# A nanobody against the helical face of a TonB C-terminal domain

How does a binder grip a surface where small nonpolar side chains lie among long charged ones? Nonpolar groups need a close fit, while charged groups need partners to make up for any water they lose. A mostly helical site on a TonB C-terminal domain-containing protein from Myxococcota poses both problems.

The target sequence, possibly one domain of the protein: MNGRLEPALIQKIVRANFDGMRKCYEAGLARNARLEGRVATRFVIEQDGTVSDAVPVSDPAVGSTGPGDVPLPDAEVTACVAARLKMLRFPEPNGGIVRVVYPIVFHPGN

The starting nanobody: DVQLVESGGGLVQPGGSLRLSCAASESIFNSIVLAWYRQGPGEQRELVAVIFSSGFPIYADSVKGRFTISRDNAKNMVYLLMSNLRPEDTAVYYCNRLEPGPWGQGTQVTVSS

Modelled complex:
């Protein structure tokens, strides 16, 4: 069942909640000051706007934002971002559920 | 094969407190993230709080400042201390990992005057 939500609305909501995800990364920096890379998360927006099935993407090609970005090598950061996304609420999609892959790239000083 | 046992629920007045407990199998407890979920009447199960192996906790906005998740690594236990309970907190509460496996029976929390 393929529902509809505007991609810009999804992006707006994720961006509005980015501080929590940045805190995930900052906790990772405390363990490794050179930590950087891409956290790509696959999640499902249910018909009621809740998020289910938020998991890190293991395929290094999925969610790539360009040449040179590599998966972030910290499982706690990736799980923390997934948990933050799983706690979000979205508007109810039209006609079904929405599957999203959302990449976030973290660099020191960001 | 018993993986998860939730306990500690009950009937409580608004403003009251309860402490929920979750006994988890070693395989579940060794997950990077352990979590409490809840399911209210006619609702989907929702994530309430998580705790990482590092001890770092995250809370849903609806419970932030009122609930505290904790873990006891020696006992393979996860706890949820619920304070200032409201009628909307009425639900069956479940523990699991962030990517959930099979669910336990849950523990009922009812907040009613």

Residues are numbered sequentially along each chain, with no antibody numbering scheme. All structures and binding effects here come from computation, and only experiments could confirm them.

At the start, the nanobody's CDR1 and CDR2 loops lie against the target between Ala75 and Met87, and CDR3 reaches target Val55, Ala83 and Lys86. Framework residues contact target Lys86, Met87 and Arg89. Each candidate carries substitutions in the nanobody and is compared with the reference, the best design so far.

## CDR1 and the neighboring loops

What happens when Ile32 to Tyr, Leu98 to Ile and Pro100 to Phe are made together? Predicted affinity decreases sharply. In the reference, Ile32 rests on target Ala75, Leu98 lies against target Ala83 and hydrogen-bonds through its backbone to Lys86, and Pro100 grazes that lysine. The candidate has no reliable modelled placement, so the cause is unresolved.

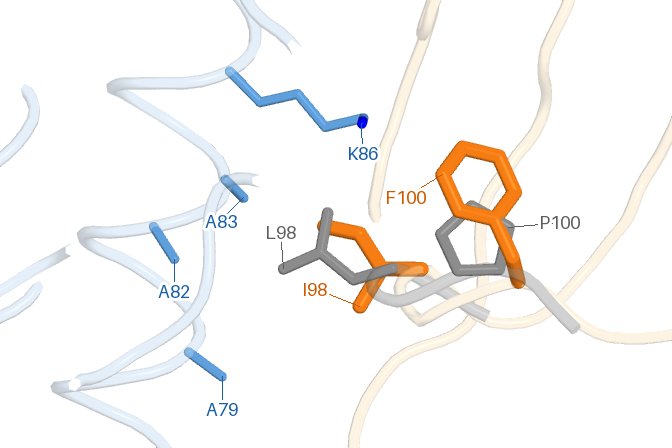
Leu98 to Ile and Pro100 to Phe near target Ala83 and Lys86, with old side chains gray, new ones orange and target residues blue. Dashes in these pictures mark polar contacts in a single prediction; some don't hold up in repeat predictions, and the text doesn't count them.

How does Ile32 to Gln fare alongside Val50 to Thr? The pair is computed to be unfavorable. Gln32 only brushes target Ala75 and Glu76, Thr50 stays as marginal to target Ala83 and Met87 as valine is, and binder Gln44 gains contact with target Asp48. Lost nonpolar packing at 32 is a plausible cause, though threonine may contribute.

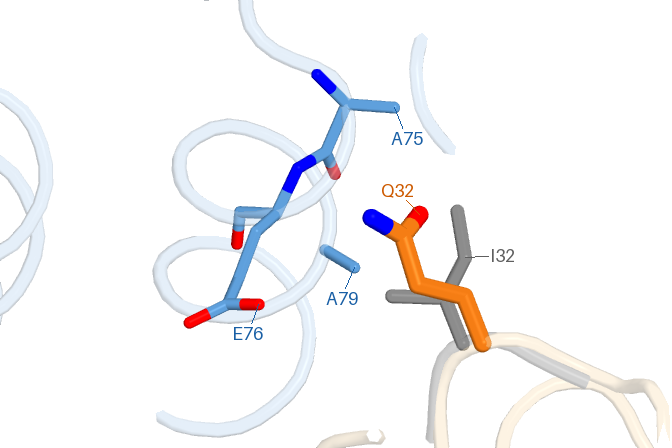
Ile32 to Gln beside target Ala75, Glu76 and Ala79.

And Ile32 to Val alone? Predicted affinity is essentially unchanged. Valine keeps the contact with target Ala75 and also meets Glu76, suggesting that a shorter branched hydrocarbon can do the same job. The starting design remains the reference.

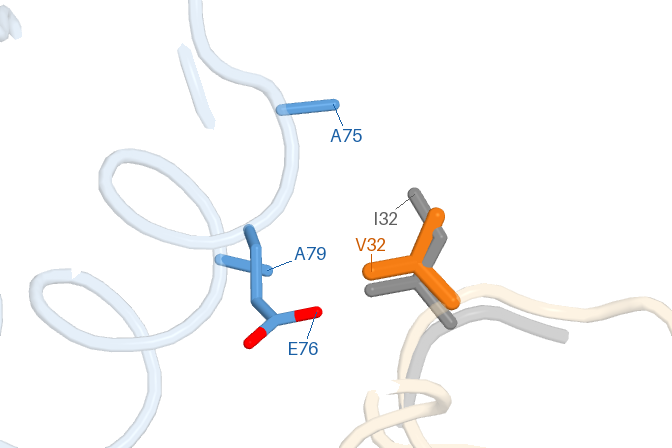
Ile32 to Val with target Ala75, Glu76 and Ala79.

What comes of Val33 to Ile, Phe52 to Gln and Tyr59 to Gly? The set is computed to be strongly unfavorable, and no dependable complex emerges. Reference Phe52 covers target Glu76, Ala79 and Cys80, whereas Val33 and Tyr59 only skim target Ala79 and Met87, respectively. Replacing the ring with a polar amide could be costly, but it is not tested alone.

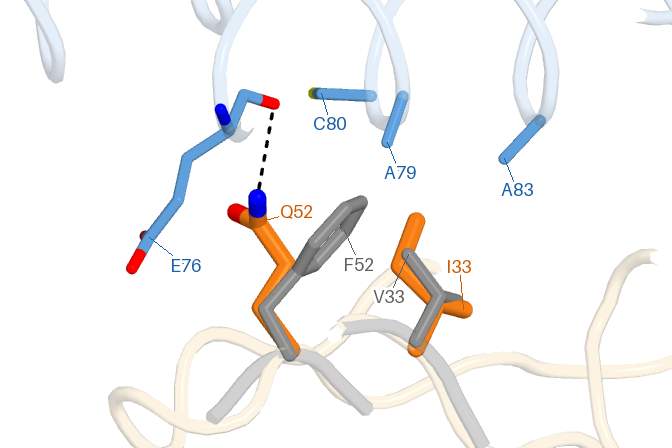
Phe52 to Gln and Val33 to Ile near target Glu76, Ala79, Cys80 and Ala83.

## CDR3 and the loops across from it

Does Glu99 to Ile make a difference? Predicted affinity stays about level. Both side chains lie against target Val55, so this contact seems not to depend on charge. Binder Lys64 also ceases to sit near the like-charged target Arg84, with no evident net benefit.

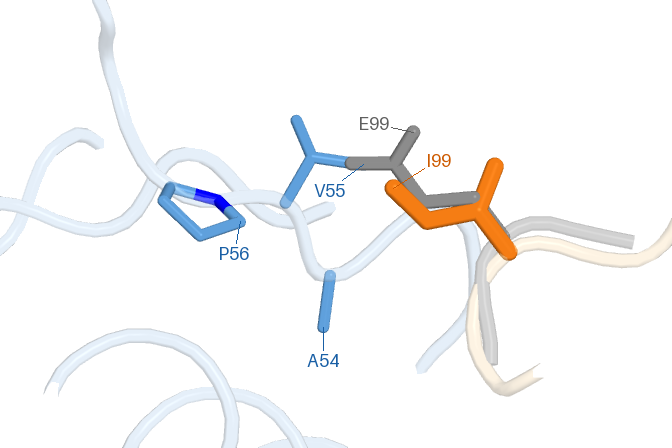
Glu99 to Ile beside target Ala54, Val55 and Pro56.

What about Val33 to Pro, Phe52 to Met and Leu98 to Ile? Together they are computed to be neutral. Met52 keeps the ring's contacts, Pro33 has no steady partner, and Ile98 retains the backbone bond to target Lys86 but leaves Ala83. Binder Ser53 and Ser54 gain hydrogen bonds to target Glu76, and Phe56 meets target Lys23, so gains and losses may cancel.

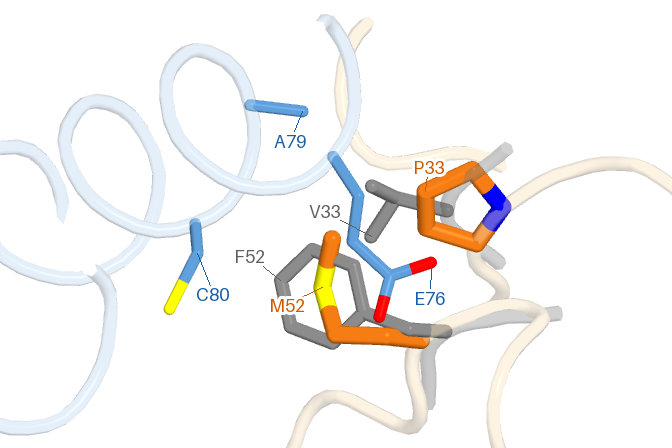
Phe52 to Met and Val33 to Pro with target Glu76, Ala79 and Cys80.

## CDR2 along the helix

How do Ser53 to His and Ile58 to Tyr affect the design? Predicted affinity decreases greatly. Reference Ser53 hardly reaches target Glu76, while Ile58 nestles against target Cys80, Arg84 and Met87. A ring may be too bulky there, but the candidate's position is too uncertain to show it.

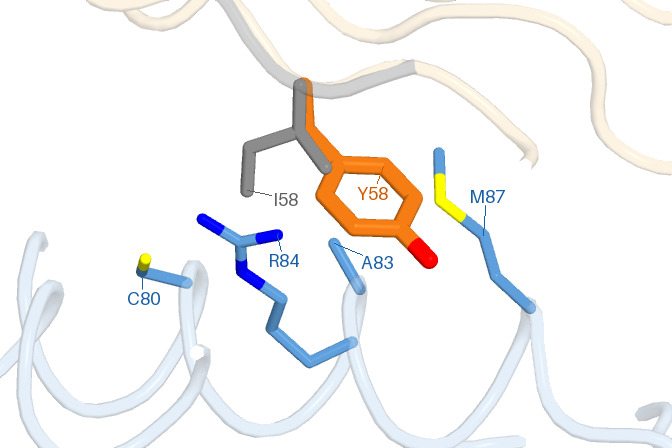
Ile58 to Tyr, laid onto the reference pose, with target Cys80, Arg84 and Met87.

What is the effect of Ile32 to Asp, Ile58 to Pro and Tyr59 to Trp? This candidate is computed to be highly unfavorable, with no trustworthy arrangement on the target. It replaces two packed isoleucines, puts an acid near target Glu76 and enlarges a residue at the fringe of target Met87. Any of these could matter.

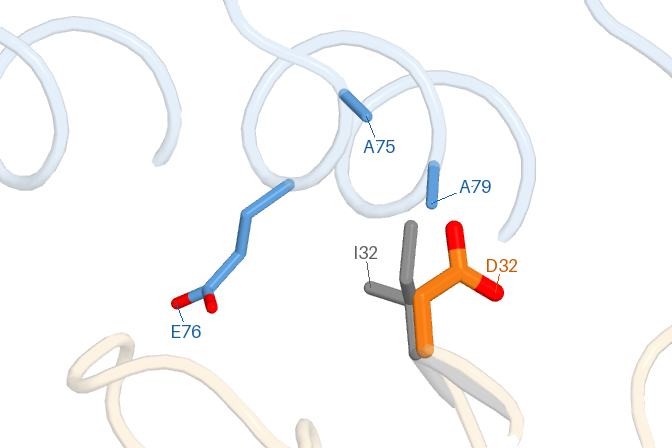
Ile32 to Asp, overlaid on the reference pose, near target Ala75, Glu76 and Ala79.

Suppose Ile58 to Pro is paired with Glu99 to Arg? There is a large decrease in predicted affinity. Pro58 still meets target Arg84 and Met87 but loses Cys80, Arg99 stays on target Val55, and Leu98 loses its backbone bond to target Lys86. New contacts from binder Ser53 to target Glu76 and binder Phe56 to target Lys23 apparently cannot compensate. Neither substitution is isolated.

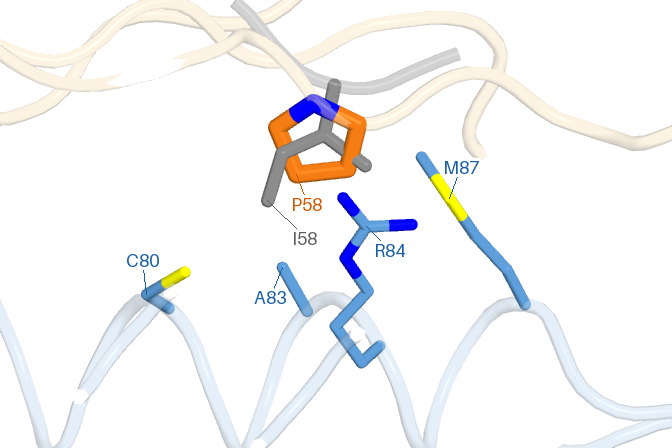
Ile58 to Pro beside target Cys80, Ala83, Arg84 and Met87.

What does Ile58 to Trp do by itself? Predicted affinity decreases steeply, and the model finds no convincing way to seat the binder. This loss does belong to position 58. With the tyrosine and proline candidates, it suggests that the surface formed by target Cys80, Arg84 and Met87 suits isoleucine's shape better than a ring.

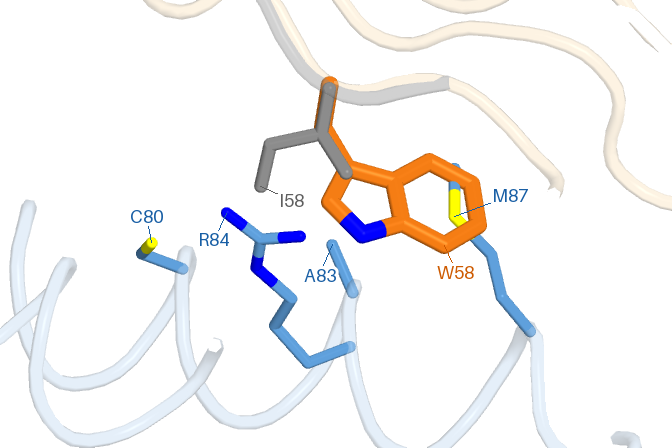
Ile58 to Trp, superimposed on the reference pose, with target Cys80, Arg84 and Met87.

Where does Phe52 to Leu lead? Predicted affinity increases, making this the new reference. Leucine keeps only target Cys80 among the ring's partners, but binder Val33 now settles on target Ala79, and Ser53 and the Ser54 backbone hydrogen-bond to target Glu76. A compact nonpolar residue may let its neighbors fit better. Similar bonds appear in the neutral methionine candidate, so they do not guarantee a gain.

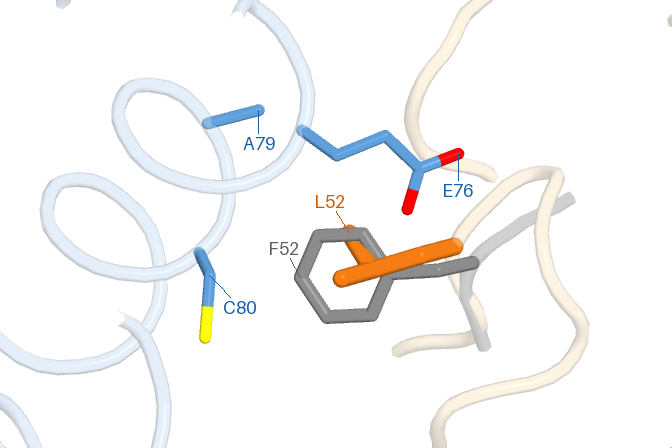
Phe52 to Leu with target Glu76, Ala79 and Cys80.

With Leu52 in place, what follows from Asn30 to Arg, Phe56 to Tyr and Pro57 to Thr? The combination is computed to be favorable, and all three carry forward. Tyr56 keeps the ring contacts with target Ala27 and Cys80 and adds a hydrogen bond to Arg84, while Leu52 now also meets target Glu76. The new hydroxyl is an appealing explanation, but positions 30 and 57, without steady target contacts before or after, could act through loop shape.

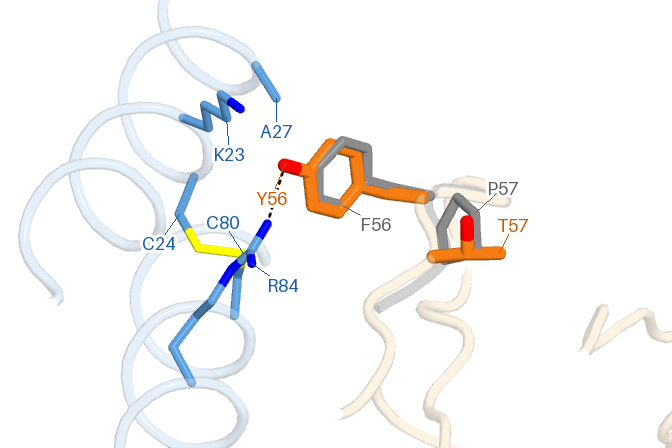
Phe56 to Tyr and Pro57 to Thr, with target Ala27, Cys80 and Arg84 among the residues drawn.

## The loops around target Glu76

How does the design respond to Ile32 to Pro? Predicted affinity decreases. Ile32 in this reference spans target Ala75, Glu76 and Ala79, whereas proline merely grazes Ala79. Its ring probably supplies the wrong shape and constrains the loop.

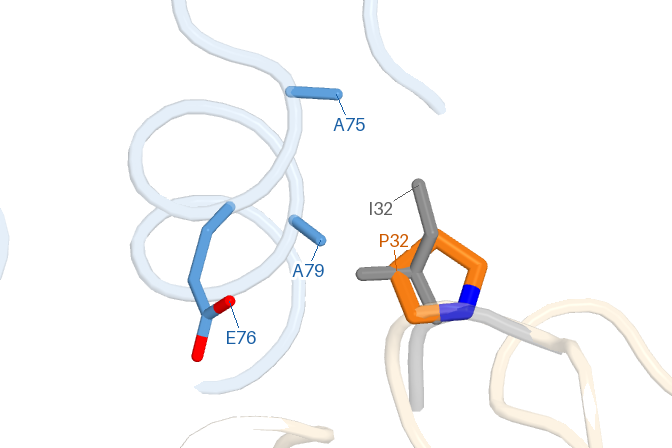
Ile32 to Pro near target Ala75, Glu76 and Ala79.

What if Ile32 to Asn, Ser54 to Lys and Leu98 to Trp come together? They are computed to be very unfavorable, leaving no credible bound structure. Besides replacing Ile32, they remove the serine hydroxyl that can bond to target Glu76 and put a large ring where leucine fits target Ala82, Ala83 and Lys86. Their separate costs are unknown.

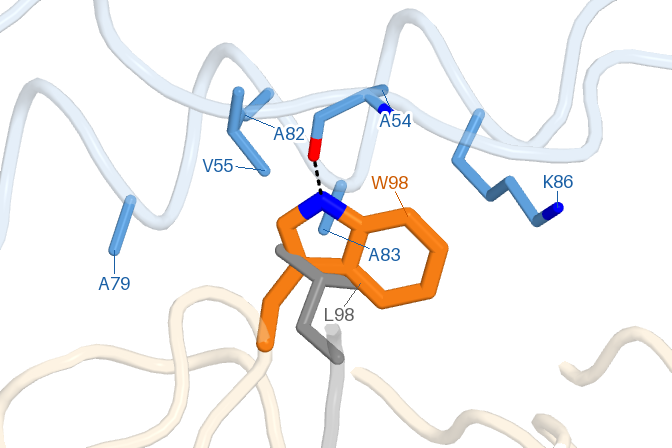
Leu98 to Trp with target Val55, Ala82, Ala83 and Lys86.

What does Ser53 to Arg change? Predicted affinity holds roughly steady, and the reference stays. Serine's hydrogen bond to target Glu76 gives way to a glancing contact. Opposite charges are near each other, but no salt bridge forms.

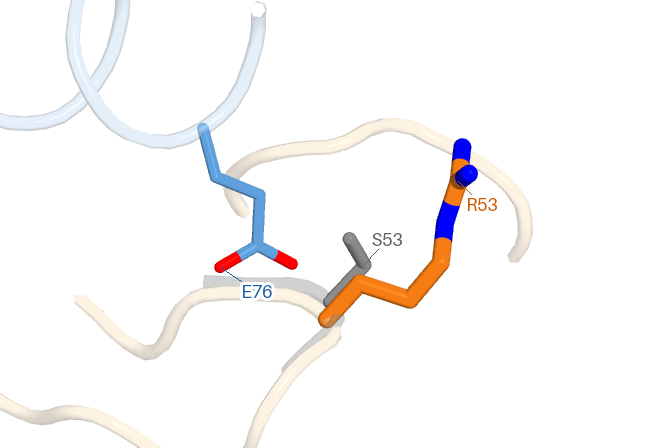
Ser53 to Arg beside target Glu76.

How about Leu52 to Lys, Ser54 to Gly and Tyr56 to Leu? Predicted affinity decreases markedly, and no binding geometry is well supported. A charge replaces the leucine on target Cys80, and the hydroxyls facing target Glu76 and Arg84 disappear. Each is a possible cause.

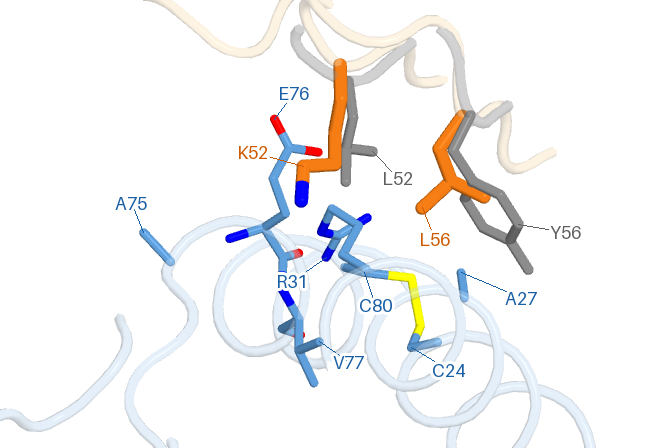
Tyr56 to Leu and Leu52 to Lys, placed on the reference pose, near target Ala27, Glu76 and Cys80.

What results from combining Ile32 to Pro with Ser53 to Arg? The pairing is computed to be unfavorable. Pro32 contacts target Ala75 and Glu76 but loses Ala79, Arg53 only brushes target Glu76, and binder Lys64 is no longer near target Arg84. The single substitutions point to proline as the liability.

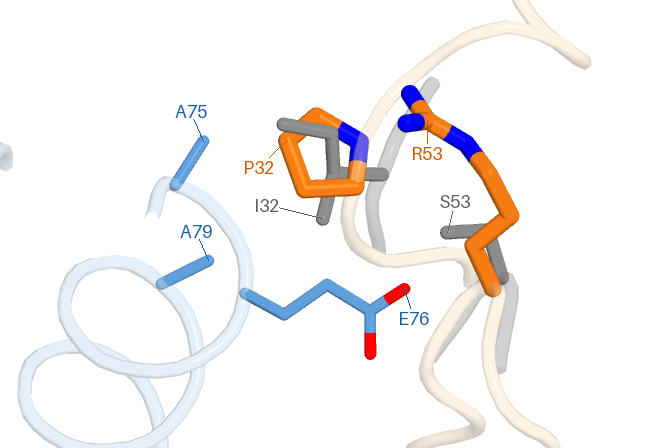
Ile32 to Pro and Ser53 to Arg with target Ala75, Glu76 and Ala79.

And Val33 to Ala with Ser53 to Arg? Predicted affinity increases, and both enter the reference. Arg53 now hydrogen-bonds to target Glu76 through its backbone, although Ala33 has only slight contact with target Ala79 and Leu98 leaves target Ala82. Since arginine alone is neutral, the gain probably comes from alanine or from the pairing; the contacts do not clearly explain it.

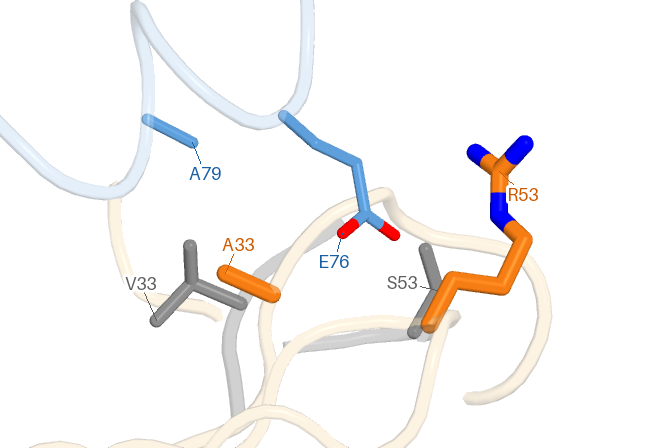
Ser53 to Arg and Val33 to Ala near target Glu76 and Ala79.

Does Arg53 to Lys matter? The exchange is computed to be about neutral, so arginine stays. Lysine keeps the backbone hydrogen bond to target Glu76, as expected of an interaction that does not use the side chain.

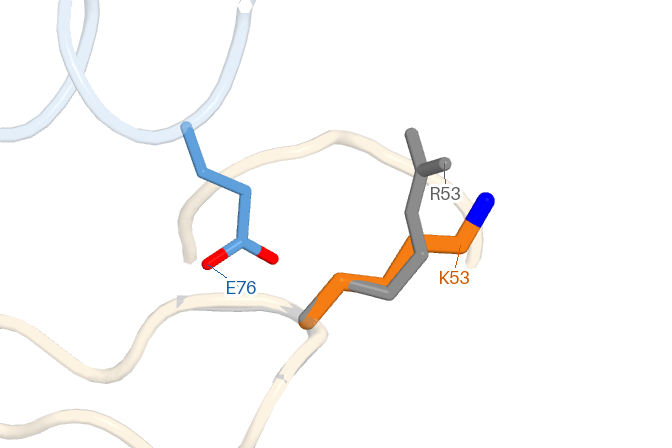
Arg53 to Lys next to target Glu76.

## The interface as a whole

The best design carries Asn30 to Arg, Val33 to Ala, Phe52 to Leu, Ser53 to Arg, Phe56 to Tyr and Pro57 to Thr. Its predicted affinity is far above that of the start, and its interface is modelled with confidence.

Its sequence: DVQLVESGGGLVQPGGSLRLSCAASESIFRSIALAWYRQGPGEQRELVAVILRSGYTIYADSVKGRFTISRDNAKNMVYLLMSNLRPEDTAVYYCNRLEPGPWGQGTQVTVSS

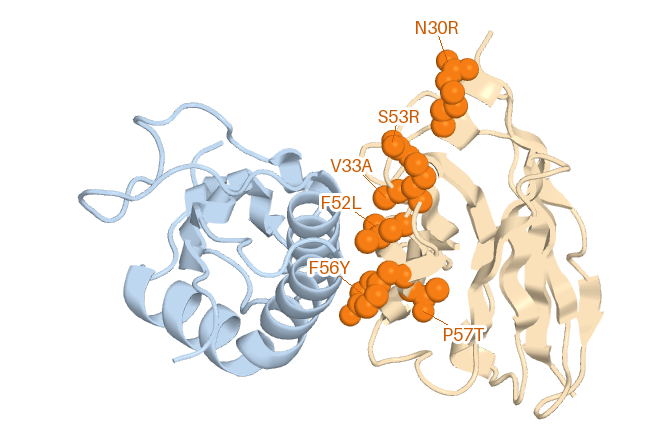
The final complex, with the target pale blue, the binder pale orange and side chains that differ from the start as orange spheres.

What does this target want from a binder? The predictions favor medium-sized aliphatic side chains along the helix: isoleucine or valine at 32 over target Ala75, leucine at 52 on target Cys80, and isoleucine at 58 against target Cys80, Arg84 and Met87. The best design also keeps Val50 and Leu98 on target Ala83.

Polar contacts surround this packing. Ser54 and the backbone of position 53 bond to target Glu76, with arginine or lysine serving equally at 53 alongside Ala33. Tyr56 offers a ring to target Ala27 and Cys80 and a hydrogen bond to Arg84. Binder Tyr37 and the Leu98 backbone bond to target Lys86, Leu47 lies against target Lys86 and Met87, and Glu46 forms a salt bridge with target Arg89, though these framework residues are never varied.

The predictions argue most directly against proline at 32 and tryptophan at 58. Other rings at 58, and polar or charged side chains at 32 or 52, also warrant caution, although that evidence comes only from combined substitutions.